# Side-chain swaps in a minibinder against an ankyrin repeat protein

The target was an ankyrin repeat domain-containing protein, or possibly one domain of it.

Target sequence: MTALDLAALRRLAENGNEDAANRLAELAAERGDLEELRLLVDEGNEDAANRLAELAAQRGDLEELRLLVDEGNEEAANRLAELAAQRGDVEELKRLVDEGNDVAATLLTKLIRDTN

Starting minibinder: SARSRAESQRLFAAIDEAFERAAGDPAARDFIRDLARHVLFVHNARRRGELPPPGEGSVRVLEFGDRRFPFRTDVPSFEELLAQFRRRVDAVL

Co-folded model of the target and the binder:
Amino acid sequence: MTALDLAALRRLAENGNEDAANRLAELAAERGDLEELRLLVDEGNEDAANRLAELAAQRGDLEELRLLVDEGNEEAANRLAELAAQRGDVEELKRLVDEGNDVAATLLTKLIRDTN
Amino acid sequence: SARSRAESQRLFAAIDEAFERAAGDPAARDFIRDLARHVLFVHNARRRGELPPPGEGSVRVLEFGDRRFPFRTDVPSFEELLAQFRRRVDAVL
Repeated sequence: MTALDLAALRRLAENGNEDAANRLAELAAERGDLEELRLLVDEGNEDAANRLAELAAQRGDLEELRLLVDEGNEEAANRLAELAAQRGDVEELKRLVDEGNDVAATLLTKLIRDTN
Repeated sequence: SARSRAESQRLFAAIDEAFERAAGDPAARDFIRDLARHVLFVHNARRRGELPPPGEGSVRVLEFGDRRFPFRTDVPSFEELLAQFRRRVDAVL
């Protein structure tokens, strides 16, 4: 990547340039900057939401994943379901099914079958 | 909503009961897992208003050994969905 002035990218994103916002999200994700990703999410950038979900999942940050789920991000719901299944958290899977997540439904029935 | 959550909890309880009844029977437990997955998918689709039209690929065939069981995916009633689950569990146990 060529060096770009982050302030210039930020100004473009603030003026509604989606490509600039996506680039900021990519750079924040490469740095592992969850706080910057959260700011971009709060400004409506979906690419940032997906990247934040991935990083939160990698770090096991269930609170951040739950916030993203509450905000309607499907990738966060899928990642939370996968983490819950890995940890045997049947209650979390049931909550995700109740919220309509089909990945959680698959994982719940598999987990119940395997542990019973 | 409170109604939707209560319906989900009833499905979870019926699924748990089915697996308990199938204790020590791996083939039945595999069938129940697949049946439960389909039931939960239909439950979620019904709540989202995404059920298929009647007759358009609305019947799935589930297999248990040499036996084949139709499963309707166009079920608008929660009570009929739950009853369908229970009837199929009873058929393999």

All structures and outcomes here were predicted computationally, and none has been tested in the lab.

## 1. R37E and L40K

The starting minibinder served as the first template, the best design so far against which a new one is judged. Two swaps went into its second helix, where Arg37 had rested against the target's Thr106 and Leu40 against the target's Ala105.

The design ranked far lower and could not be placed reliably on the target. Burying a charged lysine in place of leucine may have been costly, but the charge reversal at position 37 could also have been responsible.

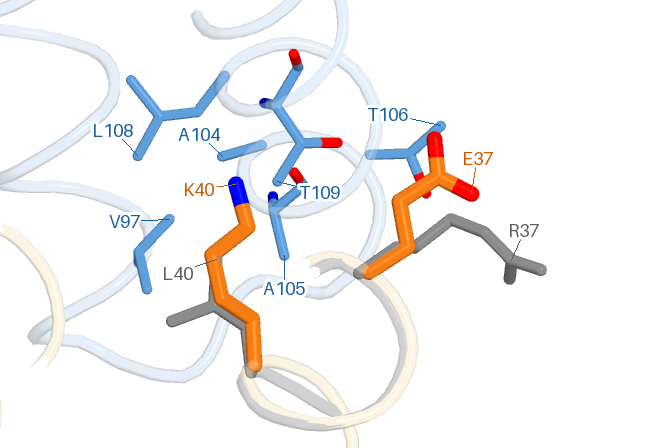
L40K and R37E laid onto the template's pose near target Val97, Ala105 and Thr106, with old side chains in gray, new ones in orange and target residues in blue. Each close-up shows one of several predicted models, with close polar atoms joined by dashes; the text follows the consensus of the predictions, so the two can differ.

## 2. F69L

The binder's Phe69, on its second strand, had no consistent contact with the target. Swapping it for leucine reduced predicted binding and left the binding mode uncertain. Interface contacts did not explain this, though the ring may have supported the binder's own fold.

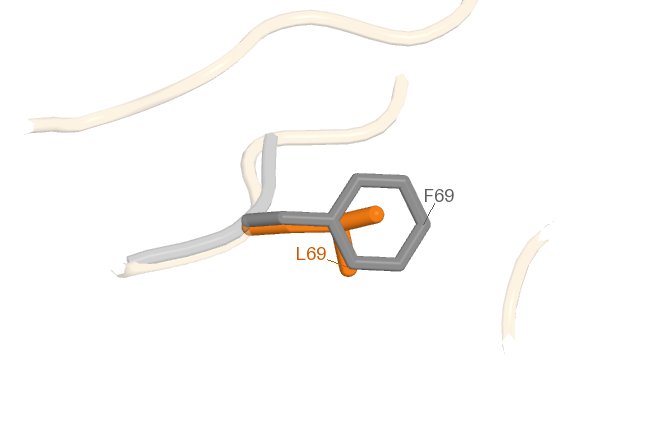
F69L, with no target residue near enough to be drawn.

## 3. R48Y

Arg48, on the binder's second helix, formed a salt bridge with the target's Asp102 and a hydrogen bond to the target's backbone at Gly100. With tyrosine there, the design ranked much lower, and no dependable complex emerged. Tyrosine can donate a hydrogen bond but has no positive charge, so losing the ion pair was a likely cause.

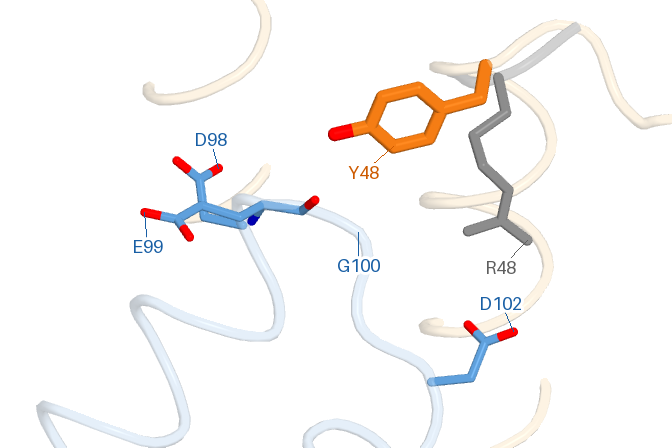
R48Y beside target Gly100 and Asp102.

## 4. I15A and R47W

Ile15, on the binder's first helix, only grazed the target's Ile112. Arg47, on its second, lay against the target's Asp98 and hydrogen-bonded to the target's backbone at Val97 and Asp98.

Together, the swaps were predicted to diminish binding sharply, and the binder's position became unclear. A rigid tryptophan probably could not reproduce arginine's hydrogen bonds, while alanine may have left a cavity. The two effects could not be separated.

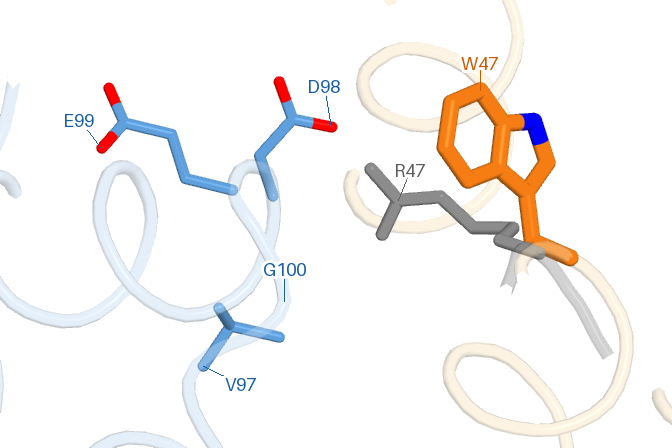
R47W overlaid on the template's pose, with target residues Val97 to Gly100.

## 5. D30R

This swap reversed the charge of Asp30, a second-helix binder residue that formed a salt bridge with the target's Arg113. It was expected to hurt badly, and it gave no trustworthy bound structure. An attraction had presumably become a repulsion between two arginines.

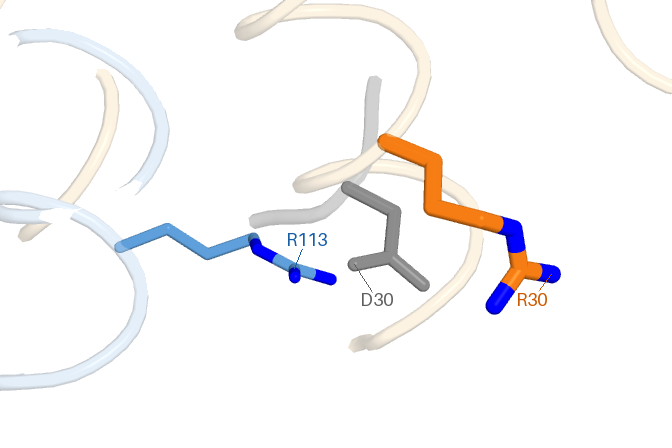
D30R next to target Arg113.

## 6. F12E

Glutamate replaced Phe12 on the binder's first helix, where the ring had nestled among the target's Lys94, Val97 and Leu108. Predicted binding was greatly reduced, with no clear docking arrangement. Valine, leucine and the stem of a lysine make a greasy surface that likely could not repay the cost of stripping water from a carboxylate. The starting minibinder remained the template.

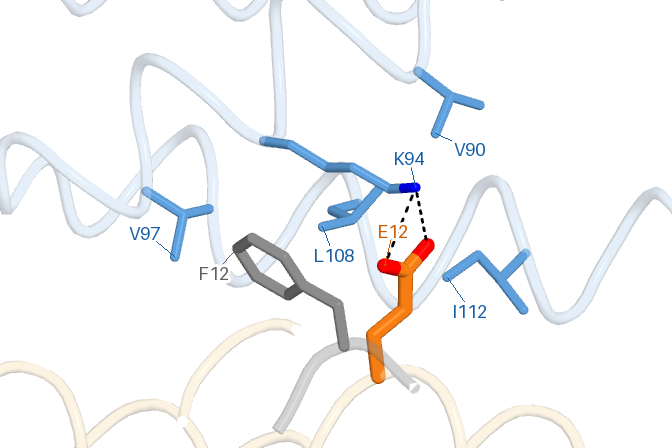
F12E among target Lys94, Val97 and Leu108.

## 7. R5H and S8T

Arg5 and Ser8 sat about a turn apart on the binder's first helix. Both touched the target's Asp98, and the serine also hydrogen-bonded to it. The design with histidine and threonine ranked far higher and became the template.

His5 and Thr8 each touched Asp98 and hydrogen-bonded to it. Elsewhere, the binder's Asn44 gained a hydrogen bond to the target's Gly100 backbone, while the binder's Phe19 and Arg29 drew away from the target's Arg113. Threonine keeps serine's hydroxyl and adds a methyl, and histidine is less floppy than arginine, so the pair may have fitted more snugly around the aspartate. Neither swap was tested alone.

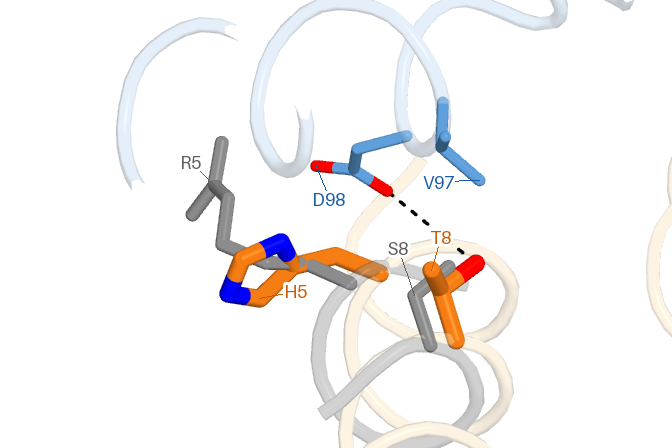
S8T and R5H beside target Val97 and Asp98.

## 8. T8H

In the new template, Thr8 leaned on the target's Asp98 and shared a hydrogen bond with it. Putting histidine there was predicted to diminish binding severely, and the complex could no longer be modelled with confidence. Since serine and threonine had both fitted, the site probably had room for a small hydroxyl-bearing side chain but not for a ring.

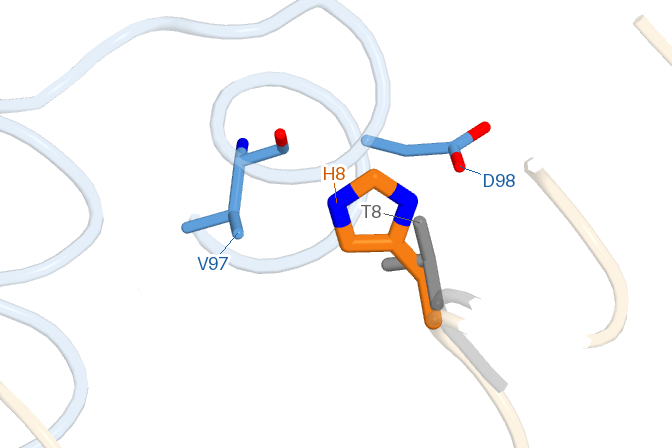
T8H near target Val97 and Asp98.

## 9. R33A

Arg33, on the binder's second helix, lay across the target's Thr109 and Arg113, its charge close to that of the latter. With alanine in its place, predicted binding improved, and this design became the template, keeping His5 and Thr8.

Ala33 still touched both target residues. The binder's Phe19 regained contact with the target's Arg113, the binder's Ala36 met the target's Thr109, and the binder's Arg29 added a hydrogen bond to the target's Ile112 backbone. Removing a bulky, like-charged neighbor likely let Arg113 settle against the binder.

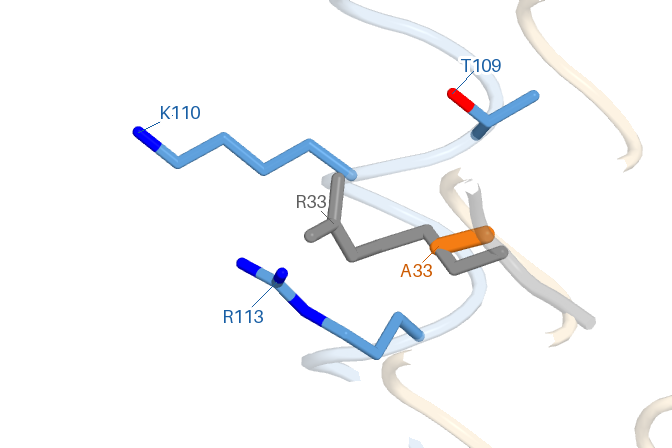
R33A facing target Thr109, Lys110 and Arg113.

## 10. F12M and N44Y

Methionine replaced the binder's Phe12, which covered the target's Lys94, Val97 and Leu108. Tyrosine replaced Asn44 on the binder's second helix, which sat against the target's Gly100 and hydrogen-bonded to that residue's backbone and to the target's Asp102.

This design ranked far below the template, and its placement was unreliable. Methionine is hydrophobic but lacks a broad, flat face, and tyrosine may have been too large to lie against the target's loop. Either could account for the drop.

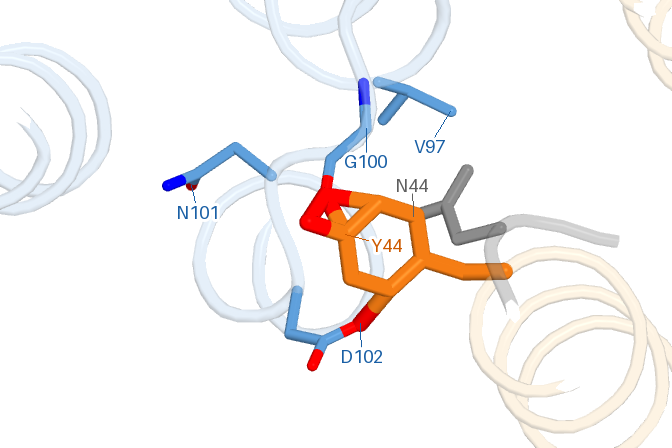
N44Y beside target Gly100, Asn101 and Asp102.

## 11. F12K and F41R

Two binder phenylalanines gave way to positive residues: Phe12, over the target patch around Val97, and Phe41, which reached from the second helix to the target's Asp102 and Ala105. The combination was expected to hurt greatly, and no convincing complex was found.

Every design lacking Phe12 had fared very poorly, which suggested that the patch preferred an aromatic ring. Only the glutamate swap had been made alone, however, so Arg41 may have shared the blame here.

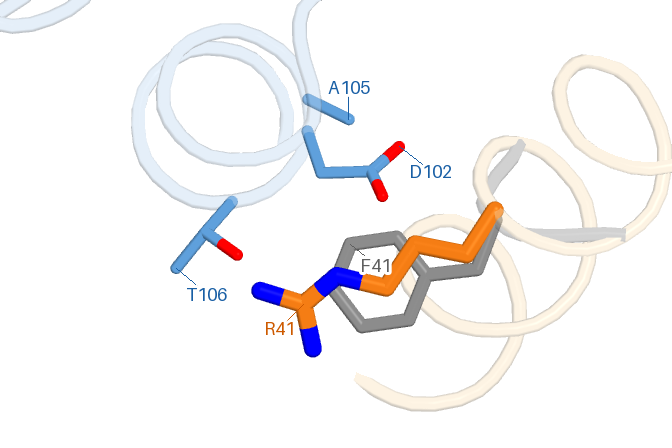
F41R superimposed on the template's pose near target Asp102, Ala105 and Thr106.

## 12. D16T and A33N

Asp16, on the binder's first helix, formed a salt bridge with the target's Lys94, while the binder's Ala33 touched the target's Thr109 and Arg113. With threonine and asparagine in their places, the design ranked lower.

Thr16 lost the salt bridge and only brushed the target's Ile112 and Asn116. Asn33 kept alanine's contacts and added hydrogen bonds to the target's Thr109 and Lys110 backbone. Meanwhile, the binder's Arg29 lost its bond to the target's Ile112, and the binder's Leu40 left the target's Val97. The new hydrogen bonds apparently did not offset these losses, though either swap could have been at fault.

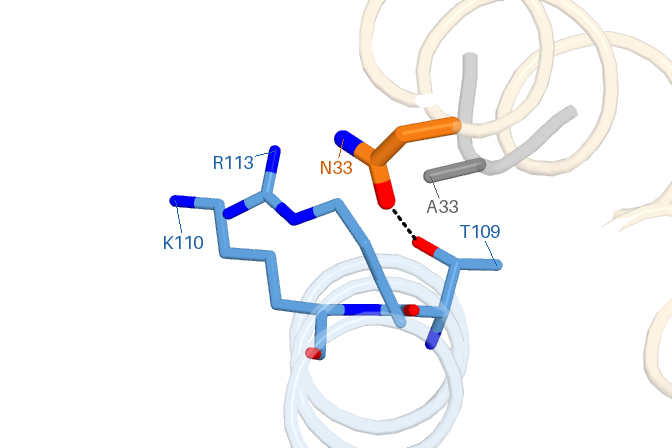
A33N with target Thr109, Lys110 and Arg113.

## 13. H5F and F41L

The binder's His5 hydrogen-bonded to the target's Asp98, and the binder's Phe41 rested on the target's Asp102 and Ala105. After both were swapped, predicted binding was essentially unchanged, so the template was kept.

Phe5 lay against Asp98, and Leu41 reached only Asp102. The binder's Asn44 gained a hydrogen bond to the target's Asn101 backbone. The binder's Thr8 and Arg29 lost their bonds to the target's Asp98 and Ile112, respectively, and the binder's Leu40 slipped off the target's Val97. Both swapped positions seemed tolerant, unless opposing effects had cancelled.

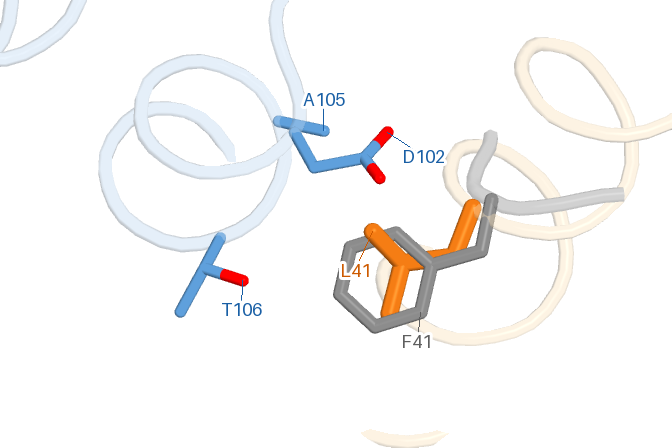
F41L near target Asp102, Ala105 and Thr106.

## 14. A36H

Ala36, on the binder's second helix, sat against the target's Thr109. Histidine at this spot ranked much lower.

His36 kept that contact and even hydrogen-bonded to the threonine. But the binder's Phe19 parted from the target's Arg113, and the binder's Arg29 lost its bonds to the target's backbone at Ile112 and Arg113. The larger side chain probably acted as a wedge, opening this end of the interface.

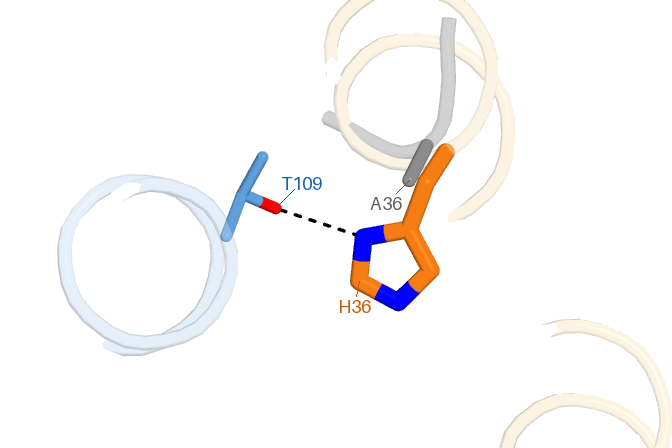
A36H against target Thr109.

## 15. R29E

Arg29, on the binder's second helix, touched the target's Arg113 and Asn116 and hydrogen-bonded to the target's backbone at Ile112 and Arg113. Reversing its charge left the ranking about level, and the swap was not carried forward.

Glu29 touched the same residues but formed a salt bridge with Arg113 and a hydrogen bond to Asn116. The binder's backbone also gained hydrogen bonds, from Phe19 to the target's Asn116 and from Pro26 to the target's Arg113. One polar network appeared to have replaced another of similar worth.

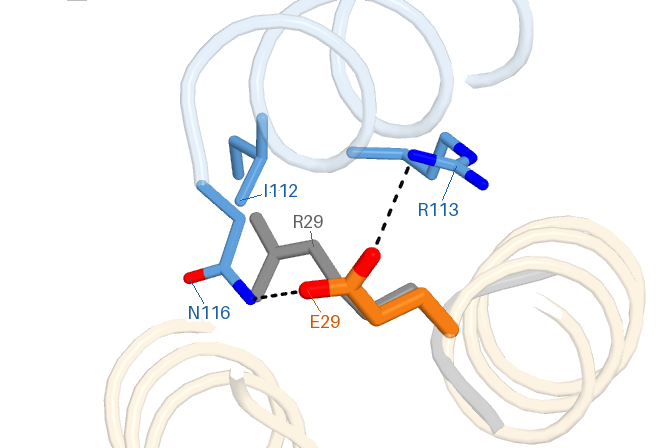
R29E among target Ile112, Arg113 and Asn116.

## 16. L40V

The template's Leu40 spanned the target's Val97 and Ala105. Shortening it to valine was predicted to diminish binding.

Val40 reached only Ala105. Nearby, the binder's Asn44 gave up its hold on the target's Gly100 and Asp102 and bonded to the target's Val97 backbone instead. Being hydrophobic was apparently not enough here, as the position also seemed to need leucine's reach.

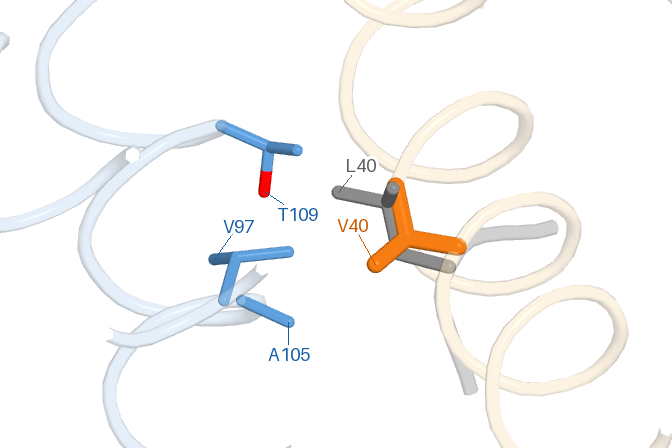
L40V with target Val97, Ala105 and Thr109.

## 17. H5R and D30E

The binder's His5, hydrogen-bonded to the target's Asp98, went back to arginine. The binder's Asp30, paired with the target's Arg113, grew to glutamate. These swaps were expected neither to help nor to hurt appreciably, and the template stayed.

Arg5 formed a salt bridge with Asp98, and Glu30 lay against Arg113 with the ion pair intact. The binder's Asn44 traded its hydrogen bonds to the target's Gly100 and Asp102 for one to the target's Val97 backbone, which the binder's Arg47 released. Charge probably mattered more than length at position 30. The result also hinted that Thr8 had contributed more than His5 in design 7, although the second swap left that unproven.

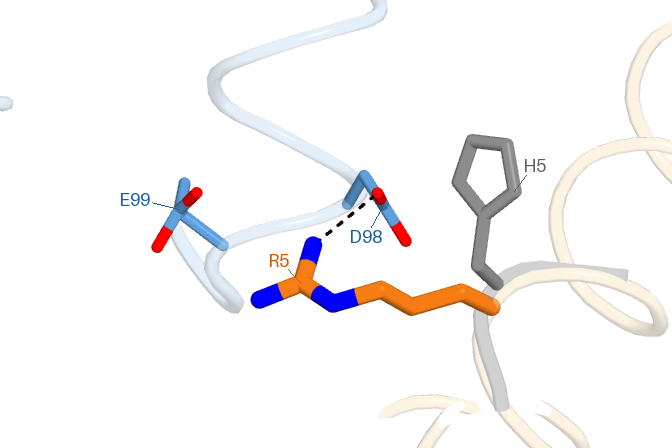
H5R beside target Asp98 and Glu99.

## What this target wants from a binder

The best overall was design 9, which carried R5H, S8T and R33A. It ranked far higher than the start, and its interface was predicted with confidence.

Final sequence: SARSHAETQRLFAAIDEAFERAAGDPAARDFIADLARHVLFVHNARRRGELPPPGEGSVRVLEFGDRRFPFRTDVPSFEELLAQFRRRVDAVL

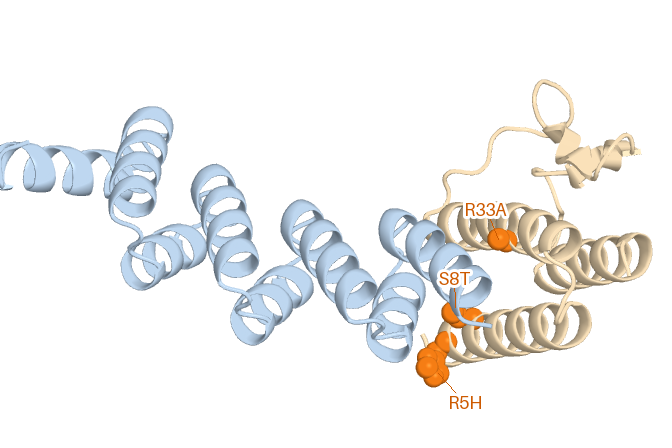
The whole final complex, with the target in pale blue, the binder in pale orange and the side chains from R5H, S8T and R33A as orange spheres.

The predictions favored two binder helices with a hydrophobic center: an aromatic ring at position 12 over the target's Val97 and Leu108, and a leucine at 40 long enough to span the target's Val97 and Ala105. They preferred small side chains where space seemed tight, with threonine at 8 beside the target's Asp98 and alanines at 33 and 36 against the target's Thr109.

Around that center, the preferred designs matched the target's charges, placing acids at binder positions 16 and 30 opposite the target's Lys94 and Arg113, and arginines at 47 and 48 opposite the target's Asp98 and Asp102. The binder's Asn44 added hydrogen bonds around the target's Gly100. Of these polar positions, only 30 and 48 were tested singly. Positions 5 and 29 looked more forgiving, as did 41 when given leucine.

The predictions argued against charges in the hydrophobic center, rings at 8 or 36, and arginine at 30 or 33. They also favored keeping the binder's Phe69, even though it lay away from the interface.